Side-chain replacements in a nanobody against a halobacterial protein

A lone tryptophan sat in the middle of the site, on a strand that offered a binder both large side chains and backbone groups for hydrogen bonding. It belonged to our target, a prephenate dehydratase domain-containing protein from Halobacteria.

The target sequence: MAKIAYEGPDGTASEEVAAENITDSGKVQGVRIRLEDESFIHLPYTRVYWIRMSEEEGRVDYSSA

The starting nanobody: EVQLVESGGGLVQAGGSLRLSCAASGFTGRLYQMGWYRQAPGKQRVVVASITNHGTIYYANSVKGRFTISRDNAKNTVYLQMNSLKPEDTAVYYCARIGWLGGKLVGNWGQGTQVTVSS

Predicted structure:
């Protein structure tokens, strides 16, 4: 699980989701979070504070070549 | 592989100051975050301060007003100025970069630098 902290409408908020559910496709400016209820949060880049990932979770996987 | 090189840790007396540096290579992107995390013995690694390539800065409440994060874009280097150090700040400090590589969210950690604050 990765954790993302951001500035929400009521102050600092956070979500804990699988890393693949935090995306930046480049087609829309910002970061998209897919929640467990199938809803989405879209964050302008300036609202993102930090992301915490485990060392293993965030490691580049070279086997997918 | 992306490499993060930390420097600046050491032993300092309470009330003293240290400046940590973290040089990084290999990442660019629409959003990436660099930051400092610390881990005290027996505890989880926690965020201390972070900065994004858009200039958004975060500080943990325990360090606000004492620590300052900054970035030199030309050198791809992030600094943490630590003033008014307390024994509670004793930990291994890790630099990290979080961003996307080939569409995947990835994080890279440095090896860590020890900061010890004696009373």
């Amino acid at each position: 699980m990765a954790k993302i902290a951001y500035e929400g409408p009521d102050g600092t908020a956070s979500e804990e989701v699988a890393a693949e559910n935090i995306t930046d496709s480049g087609k829309v400016q910002g970061v998209r979070i897919r929640l467990e209820d199938e809803s989405f949060i879209h964050l302008p880049y300036t609202r993102v504070y930090w992301i915490r990932m485990s060392e293993e979770e965030g490691r580049v996987d070279y086997s997918s070549a | 592989e992306v490499q993060l090189v930390e420097s600046g840790g050491g032993l300092v007396q309470a009330g003293g100051s240290l400046r940590l540096s973290c040089a990084a290579s290999g990442f660019t992107g629409r959003l990436y975050q660099m930051g400092w995390y610390r881990q005290a013995p027996g505890k989880q690694r926690v965020v201390v301060a972070s900065i994004t390539n858009h200039g958004t800065i975060y500080y943990a409440n325990s360090v606000k007003g004492r620590f300052t994060i900054s970035r030199d874009n030309a050198k791809n280097t992030v600094y943490l100025q630590m003033n008014s150090l307390k024994p509670e700040d004793t930990a291994v400090y890790y630099c990290a970069r979080i961003g996307w590589l080939g569409g995947k969210l990835v994080g890279n950690w440095g090896q860590g630098t020890q900061v010890t604050v004696s009373s």

Nothing here was measured, and structures and binding effects alike were computational predictions. Residues were numbered sequentially along each chain, without an antibody scheme.

That tryptophan was W50. The nanobody's CDR1, CDR2 and framework lay along the target from Y45 to R52, while CDR3 reached the target's I22, V31, I51 and M53. In each round, replacements were made in the parent, meaning the best nanobody so far, and the variant was compared with it.

Round 1. With R30T/L105V/V106W, predicted affinity fell sharply. In CDR1, R30 had formed a salt bridge with target D24. In CDR3, L105 had rested against target I22, I51 and M53, and V106 against V60. The variant could not be placed reliably, so the blame could not be divided among a lost charge, a shortened side chain and a bulky new ring.

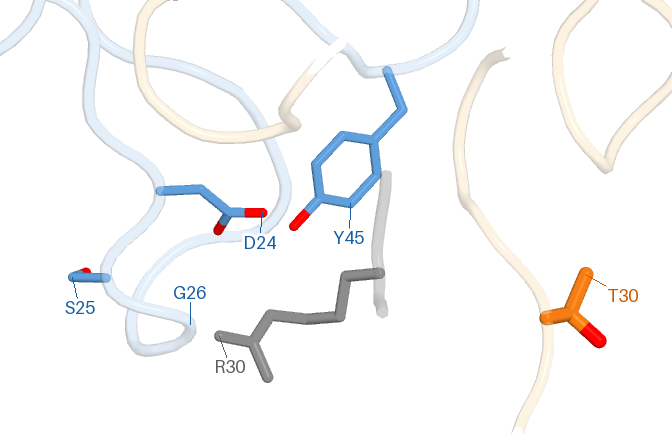
R30T laid onto the parent's pose near target D24, G26 and Y45, with the old side chain gray, the new one orange and target residues blue. Each close-up shows one of several predicted models, with close polar atoms joined by dashes; the text follows the consensus of the predictions, so the two can differ.

Round 2. G107Q, in CDR3, was predicted to bind better. Glycine had offered only a backbone hydrogen bond to target G58. Glutamine instead lay against target M53 and hydrogen-bonded to its backbone, so engaging that methionine probably helped. Nearby, binder W100 gained contact with target I51, while binder L105 lost I22. This variant became the parent.

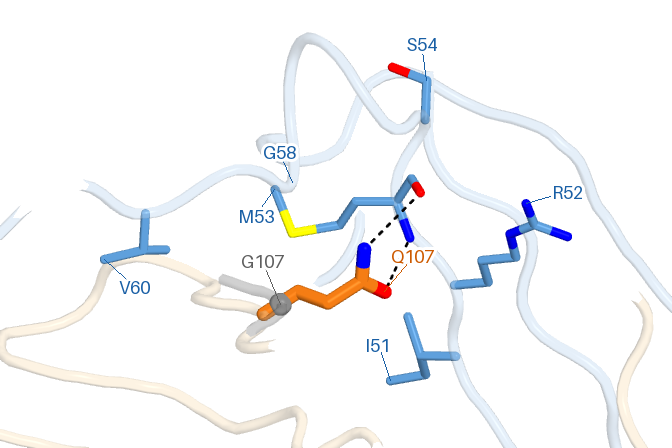
G107Q beside target M53, G58 and V60.

Round 3. The predicted effect of R30N/Y58W/Q107L was positive, and all three were carried forward. N30 gave up the salt bridge to target D24 and hydrogen-bonded to Y45. W58, in CDR2, kept target W50 but left Y49, and L107 made nonpolar contact with target M53 and G58. The pose shifted, bringing binder Q33, V47 and S50 onto target R52 at the expense of hydrogen bonds to the backbone of target T46 and Y49. The new hold on R52 may have mattered, but no single replacement could take the credit.

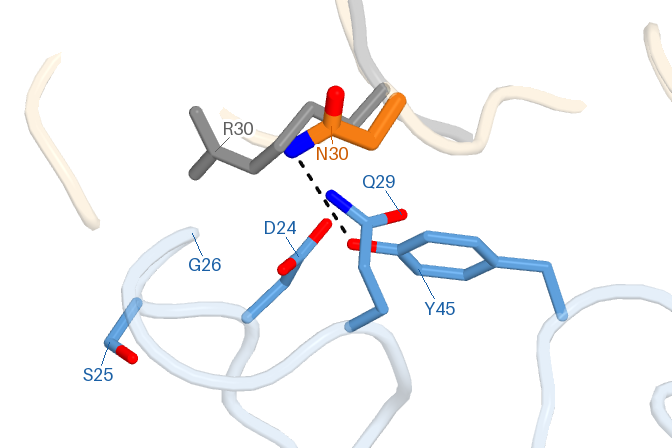
R30N with target D24, G26 and Y45.

Round 4. L31V/L107D was predicted to bind far more weakly. L31, in CDR1, had touched target Y45 and V48, and L107 had covered target M53. No trustworthy pose emerged. Shortening one leucine may have left a gap, and turning the other into aspartate may have put a charge against a nonpolar surface.

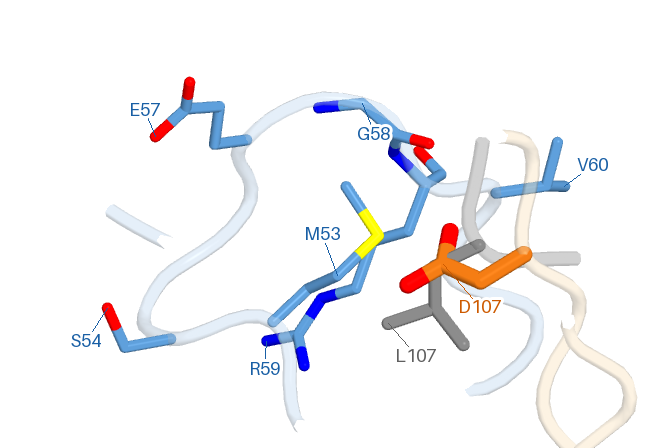
L107D near target M53, E57 and G58.

Round 5. L105F/L107P proved far inferior by the score. Phenylalanine actually reached more of the target, adding T23, V31 and I51, and proline retained target M53 and G58. However, the pose moved, and binder Q33, V47 and S50 all let go of target R52. A larger ring or a more constrained CDR3 backbone may have disturbed the fit elsewhere.

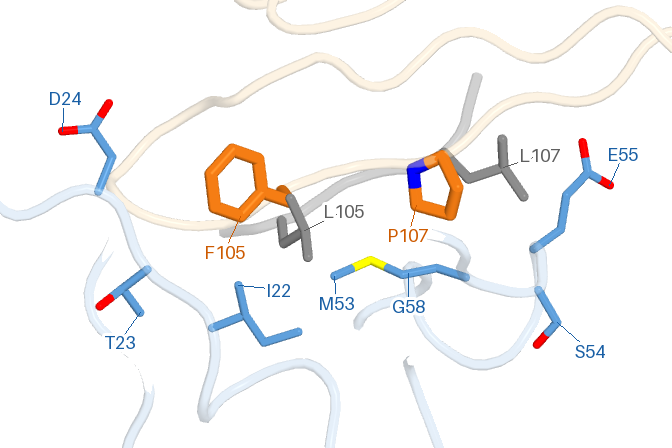
L105F/L107P among target I22, T23, M53 and G58.

Round 6. For N30L/L105F/V106W, the predicted effect was strongly negative. Leucine could not supply the side-chain hydrogen bond that N30 had made to target Y45. The other replacements put large rings where L105 had met target I22 and M53 and V106 had met D61. Crowding was plausible, but the modelled complex was too uncertain to show it.

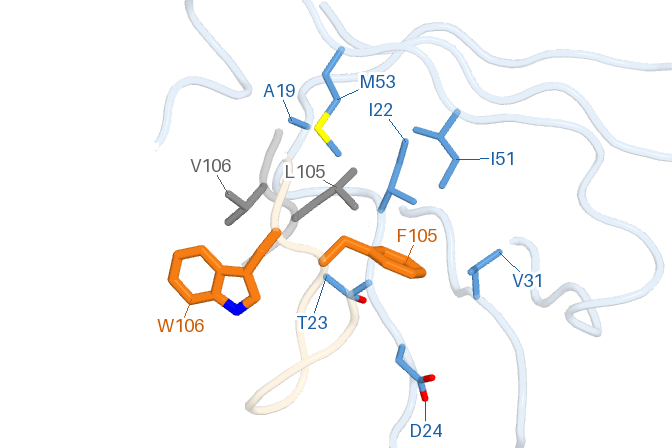
L105F/V106W with target I22, V31, I51 and M53.

Round 7. Q33I, in CDR1, was predicted to bind worse. Glutamine had leaned on target W50 while hydrogen-bonding to R52 and the backbone of I51. Isoleucine still touched W50 and I51, but its side chain could form neither bond. The pose shifted, and binder V47 and S50 also lost target R52. Because this replacement came alone, it suggested that the amide itself was valuable.

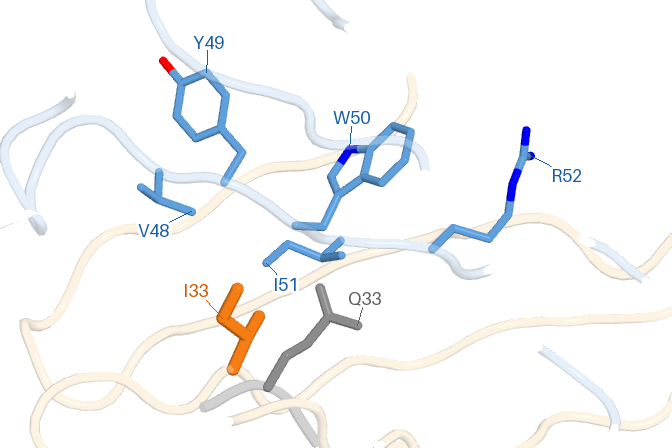
Q33I next to target W50, I51 and R52.

Round 8. Under N30R/L107F, predicted affinity dropped steeply, and no dependable pose was found. The parent had used N30 against target Y45 and L107 against M53 and G58. Arginine had been accommodated at position 30 in earlier designs, which cast some suspicion on the phenylalanine, although that replacement was not tested alone.

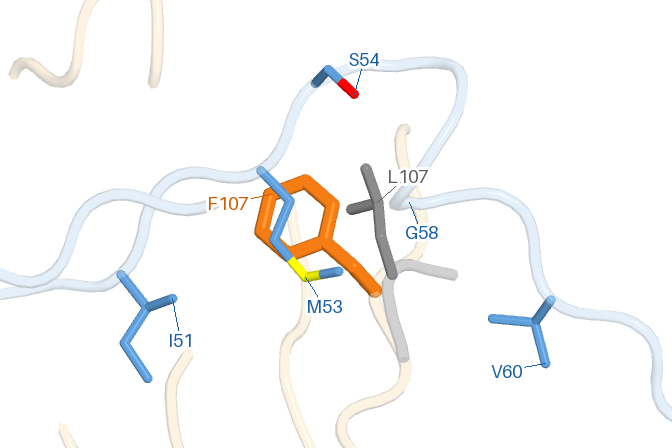
L107F near target I51, M53 and G58.

Round 9. N30E/W100Y/L105W was predicted to bind much worse. W100, in CDR3, had spread across target I22, T23, D24 and V31, with L105 beside it on I22 and M53. The new contacts could not be established. Glutamate at position 30 might have been repelled by target D24, or tryptophan might have been too large for the leucine's place.

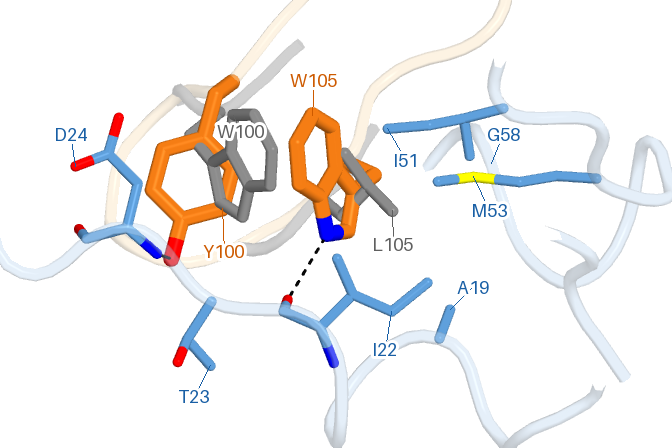
W100Y/L105W with target I22, T23, D24 and M53.

Round 10. W58I/N108R had a large negative predicted effect. Isoleucine still reached target W50, though without a broad aromatic face. In CDR3, N108 had hydrogen-bonded to the backbone of target D61, whereas arginine found no lasting partner. Once again the pose shifted and binder Q33, V47 and S50 lost target R52, which may have contributed.

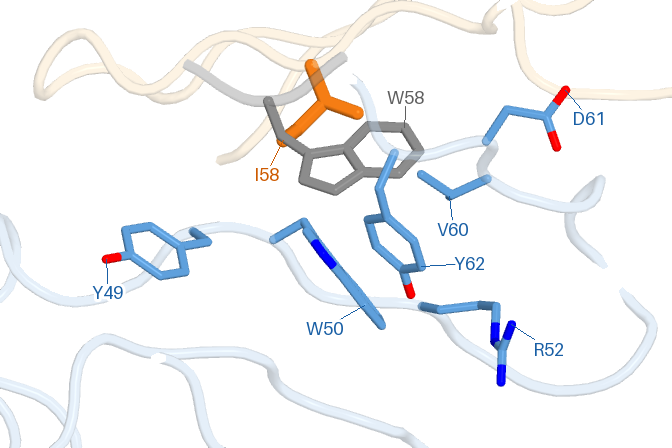
W58I beside target Y49, W50 and R52.

Round 11. Q33Y on its own made predicted affinity fall a long way. The variant had no reliable placement, but a rigid tyrosine ring probably could not fit beside target W50 and reproduce glutamine's bonds to I51 and R52. Taken with the isoleucine result, this pointed to a need for a slim, polar side chain.

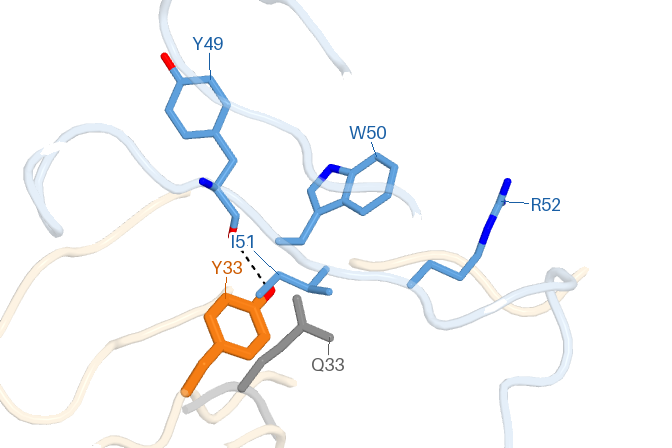
Q33Y with target Y49, W50, I51 and R52.

Round 12. T56Y/W100F was predicted to bind more tightly and became the parent. In CDR2, threonine had touched only target Y49, while tyrosine extended over T46, V48 and Y49 and hydrogen-bonded to the T46 backbone. F100 lost tryptophan's hydrogen bond to target I22 but still covered I22, T23, D24 and V31. Elsewhere, binder G103 gained a backbone bond with target D24, binder W58 reached R52, and binder L105 reached I51. Wider coverage in CDR2 or a closer fit of CDR3 could have explained the gain.

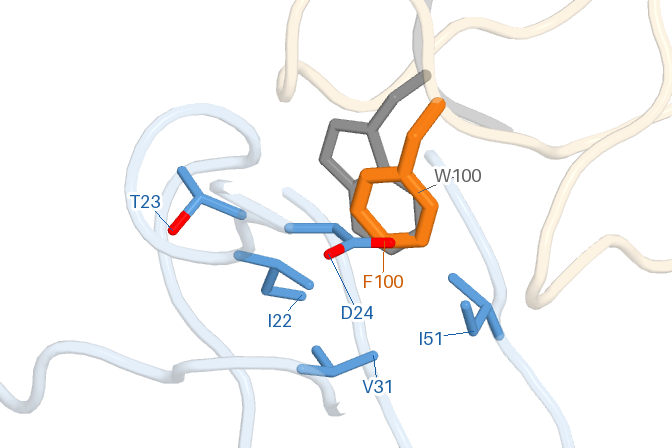
W100F against target I22, T23, D24 and V31.

Round 13. By the score, Q33Y/I98N was greatly inferior. I98, in CDR3, had lain along target I51, R52 and M53, and asparagine put a polar group in that hydrophobic position. No credible pose was obtained. Since Q33Y had already been very damaging alone, the cost of I98N remained unknown.

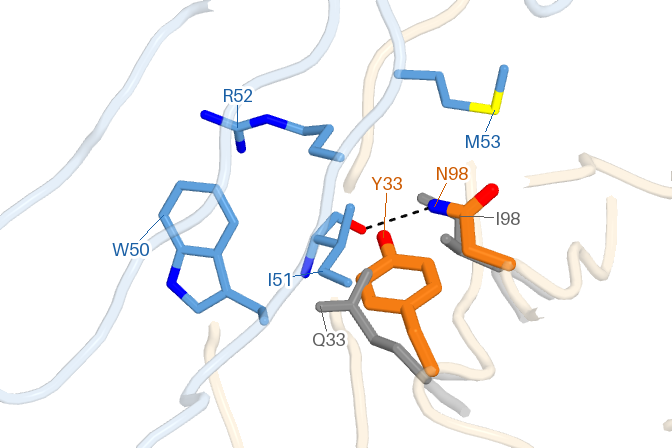
Q33Y/I98N along target W50, I51, R52 and M53.

Round 14. L105Y was predicted to bind much more weakly. Leucine had nestled among target I22, I51 and M53. Tyrosine left the latter two for T23, D24 and V31, while binder F100 lost target I22 and V31 and binder W58 lost R52. The new ring apparently competed with F100 for the same surface, and its hydrogen bond to target D24 did not compensate.

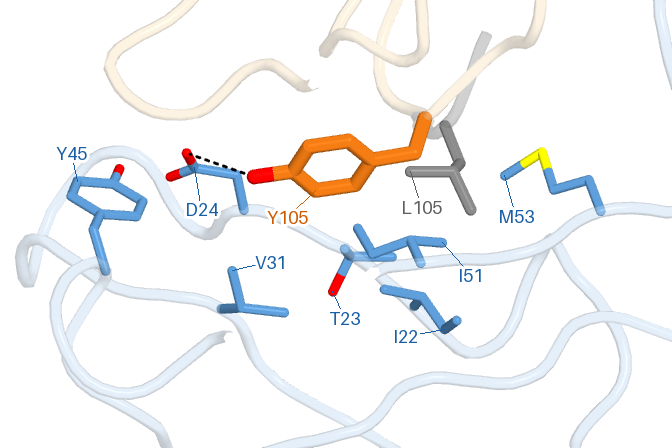
L105Y amid target I22, D24, V31, I51 and M53.

Round 15. Predicted affinity fell heavily with S50Q/I98Y/L105I. The small CDR2 serine had hydrogen-bonded to target R52, but glutamine only grazed that strand, and binder Q33 lost its bond to R52 too. Y98 kept isoleucine's partners and added a bond to the backbone of target M53, while I105 traded target I22 for A19. The lost bonds to R52 offered one explanation, though the replacements could not be separated.

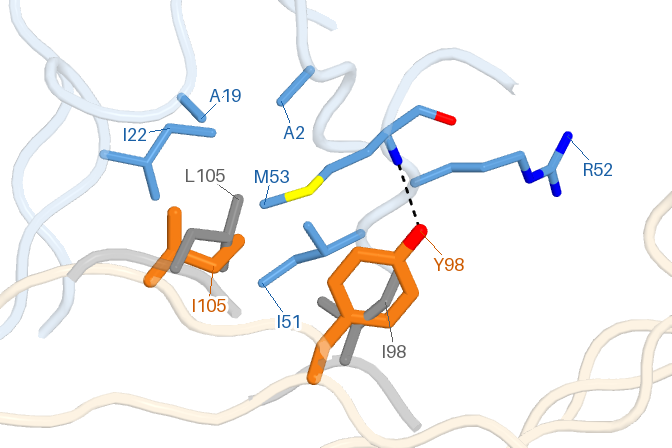
I98Y/L105I with target A19, I22, I51, R52 and M53.

Round 16. I98N/L105I/L107I was predicted to bind far worse. N98 held target I51 but lost R52 and M53. Both new isoleucines kept their positions' contacts and added backbone bonds, to target I22 and G58 respectively. The shifted pose also brought the binder's framework R45 near target R59. That repulsion and the reduced contact at position 98 may have outweighed the additions.

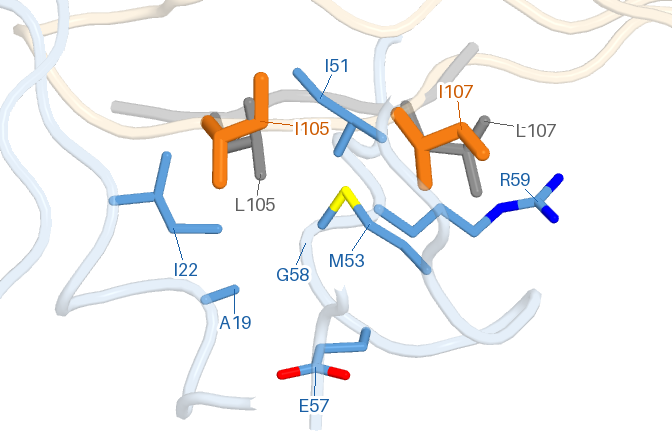
L105I/L107I near target A19, I22, M53 and G58.

Round 17. L101H left predicted affinity essentially unchanged, and the parent was retained. Neither leucine nor histidine made persistent contact with the target from this CDR3 position, which was presumably why the exchange mattered so little.

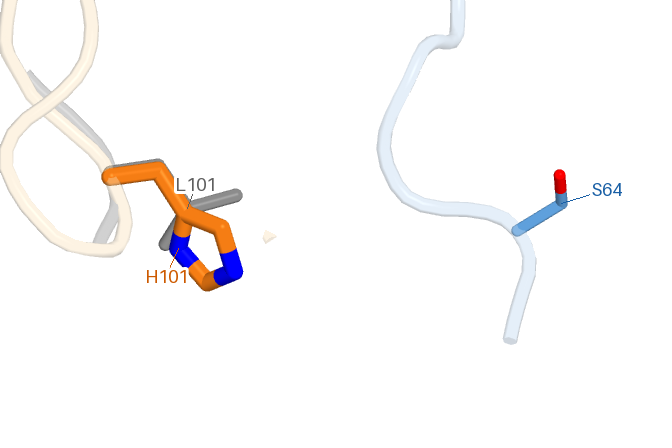
L101H with target S64.

Round 18. The predicted effect of Y56L/W58V/L101Q was negative. L56 touched only target Y49, losing V48 and the hydrogen bond to T46, and V58 kept target W50 but no longer reached R52. Q101 did not engage the target. The smaller CDR2 side chains therefore seemed the likelier cause.

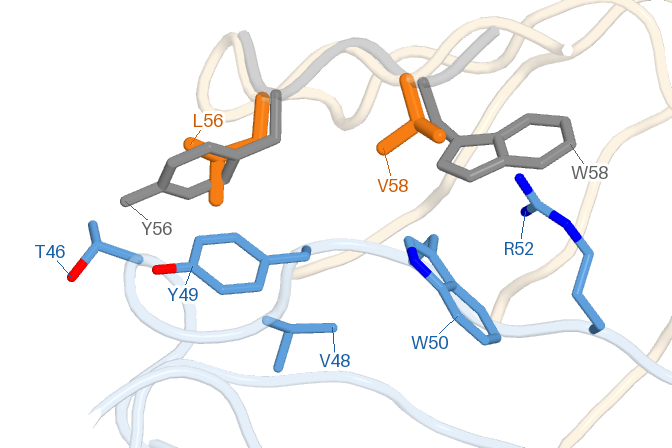
Y56L/W58V beside target T46, V48, Y49, W50 and R52.

The best design overall was the one from round 12, which was predicted to bind far better than the start and had a confidently modelled interface. It differed from the start by R30N/T56Y/Y58W/W100F/G107L.

Its sequence: EVQLVESGGGLVQAGGSLRLSCAASGFTGNLYQMGWYRQAPGKQRVVVASITNHGYIWYANSVKGRFTISRDNAKNTVYLQMNSLKPEDTAVYYCARIGFLGGKLVLNWGQGTQVTVSS

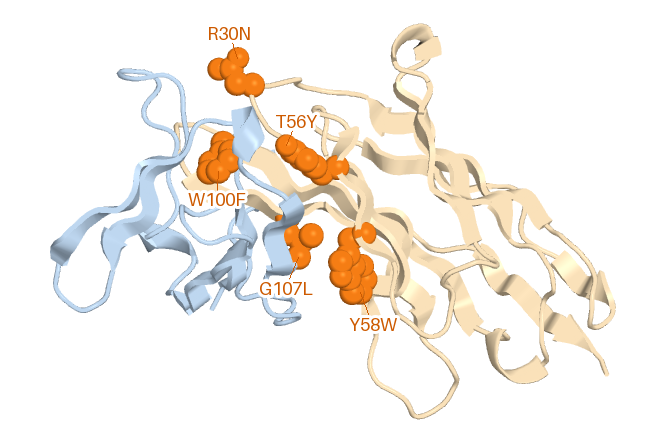
The whole final complex, with the target pale blue, the binder pale orange and the side chains that differ from the start as orange spheres.

So what did this target want from a binder? At the central strand, the predictions favored compact polar side chains, with binder Q33 bonding to target I51 and R52, and binder S50 and V47 also holding R52. Alongside them they favored the large aromatics Y56 and W58, as well as N30 and L31 against target Y45. In CDR3 they favored nonpolar side chains of the right shape: F100 over the target loop from I22 to D24, and I98, L105 and L107 around target M53. Single replacements supported glutamine at binder position 33, leucine over tyrosine at 105 and glutamine over glycine at 107, while the other preferences rested on combined replacements or modelled contacts.

The predictions argued against a hydrophobic or aromatic residue at binder position 33, and against replacing L105, since every variant that did so fared far worse. They also disfavored combinations that shrank the CDR2 aromatics or loosened the hold on target R52, even when new contacts appeared elsewhere.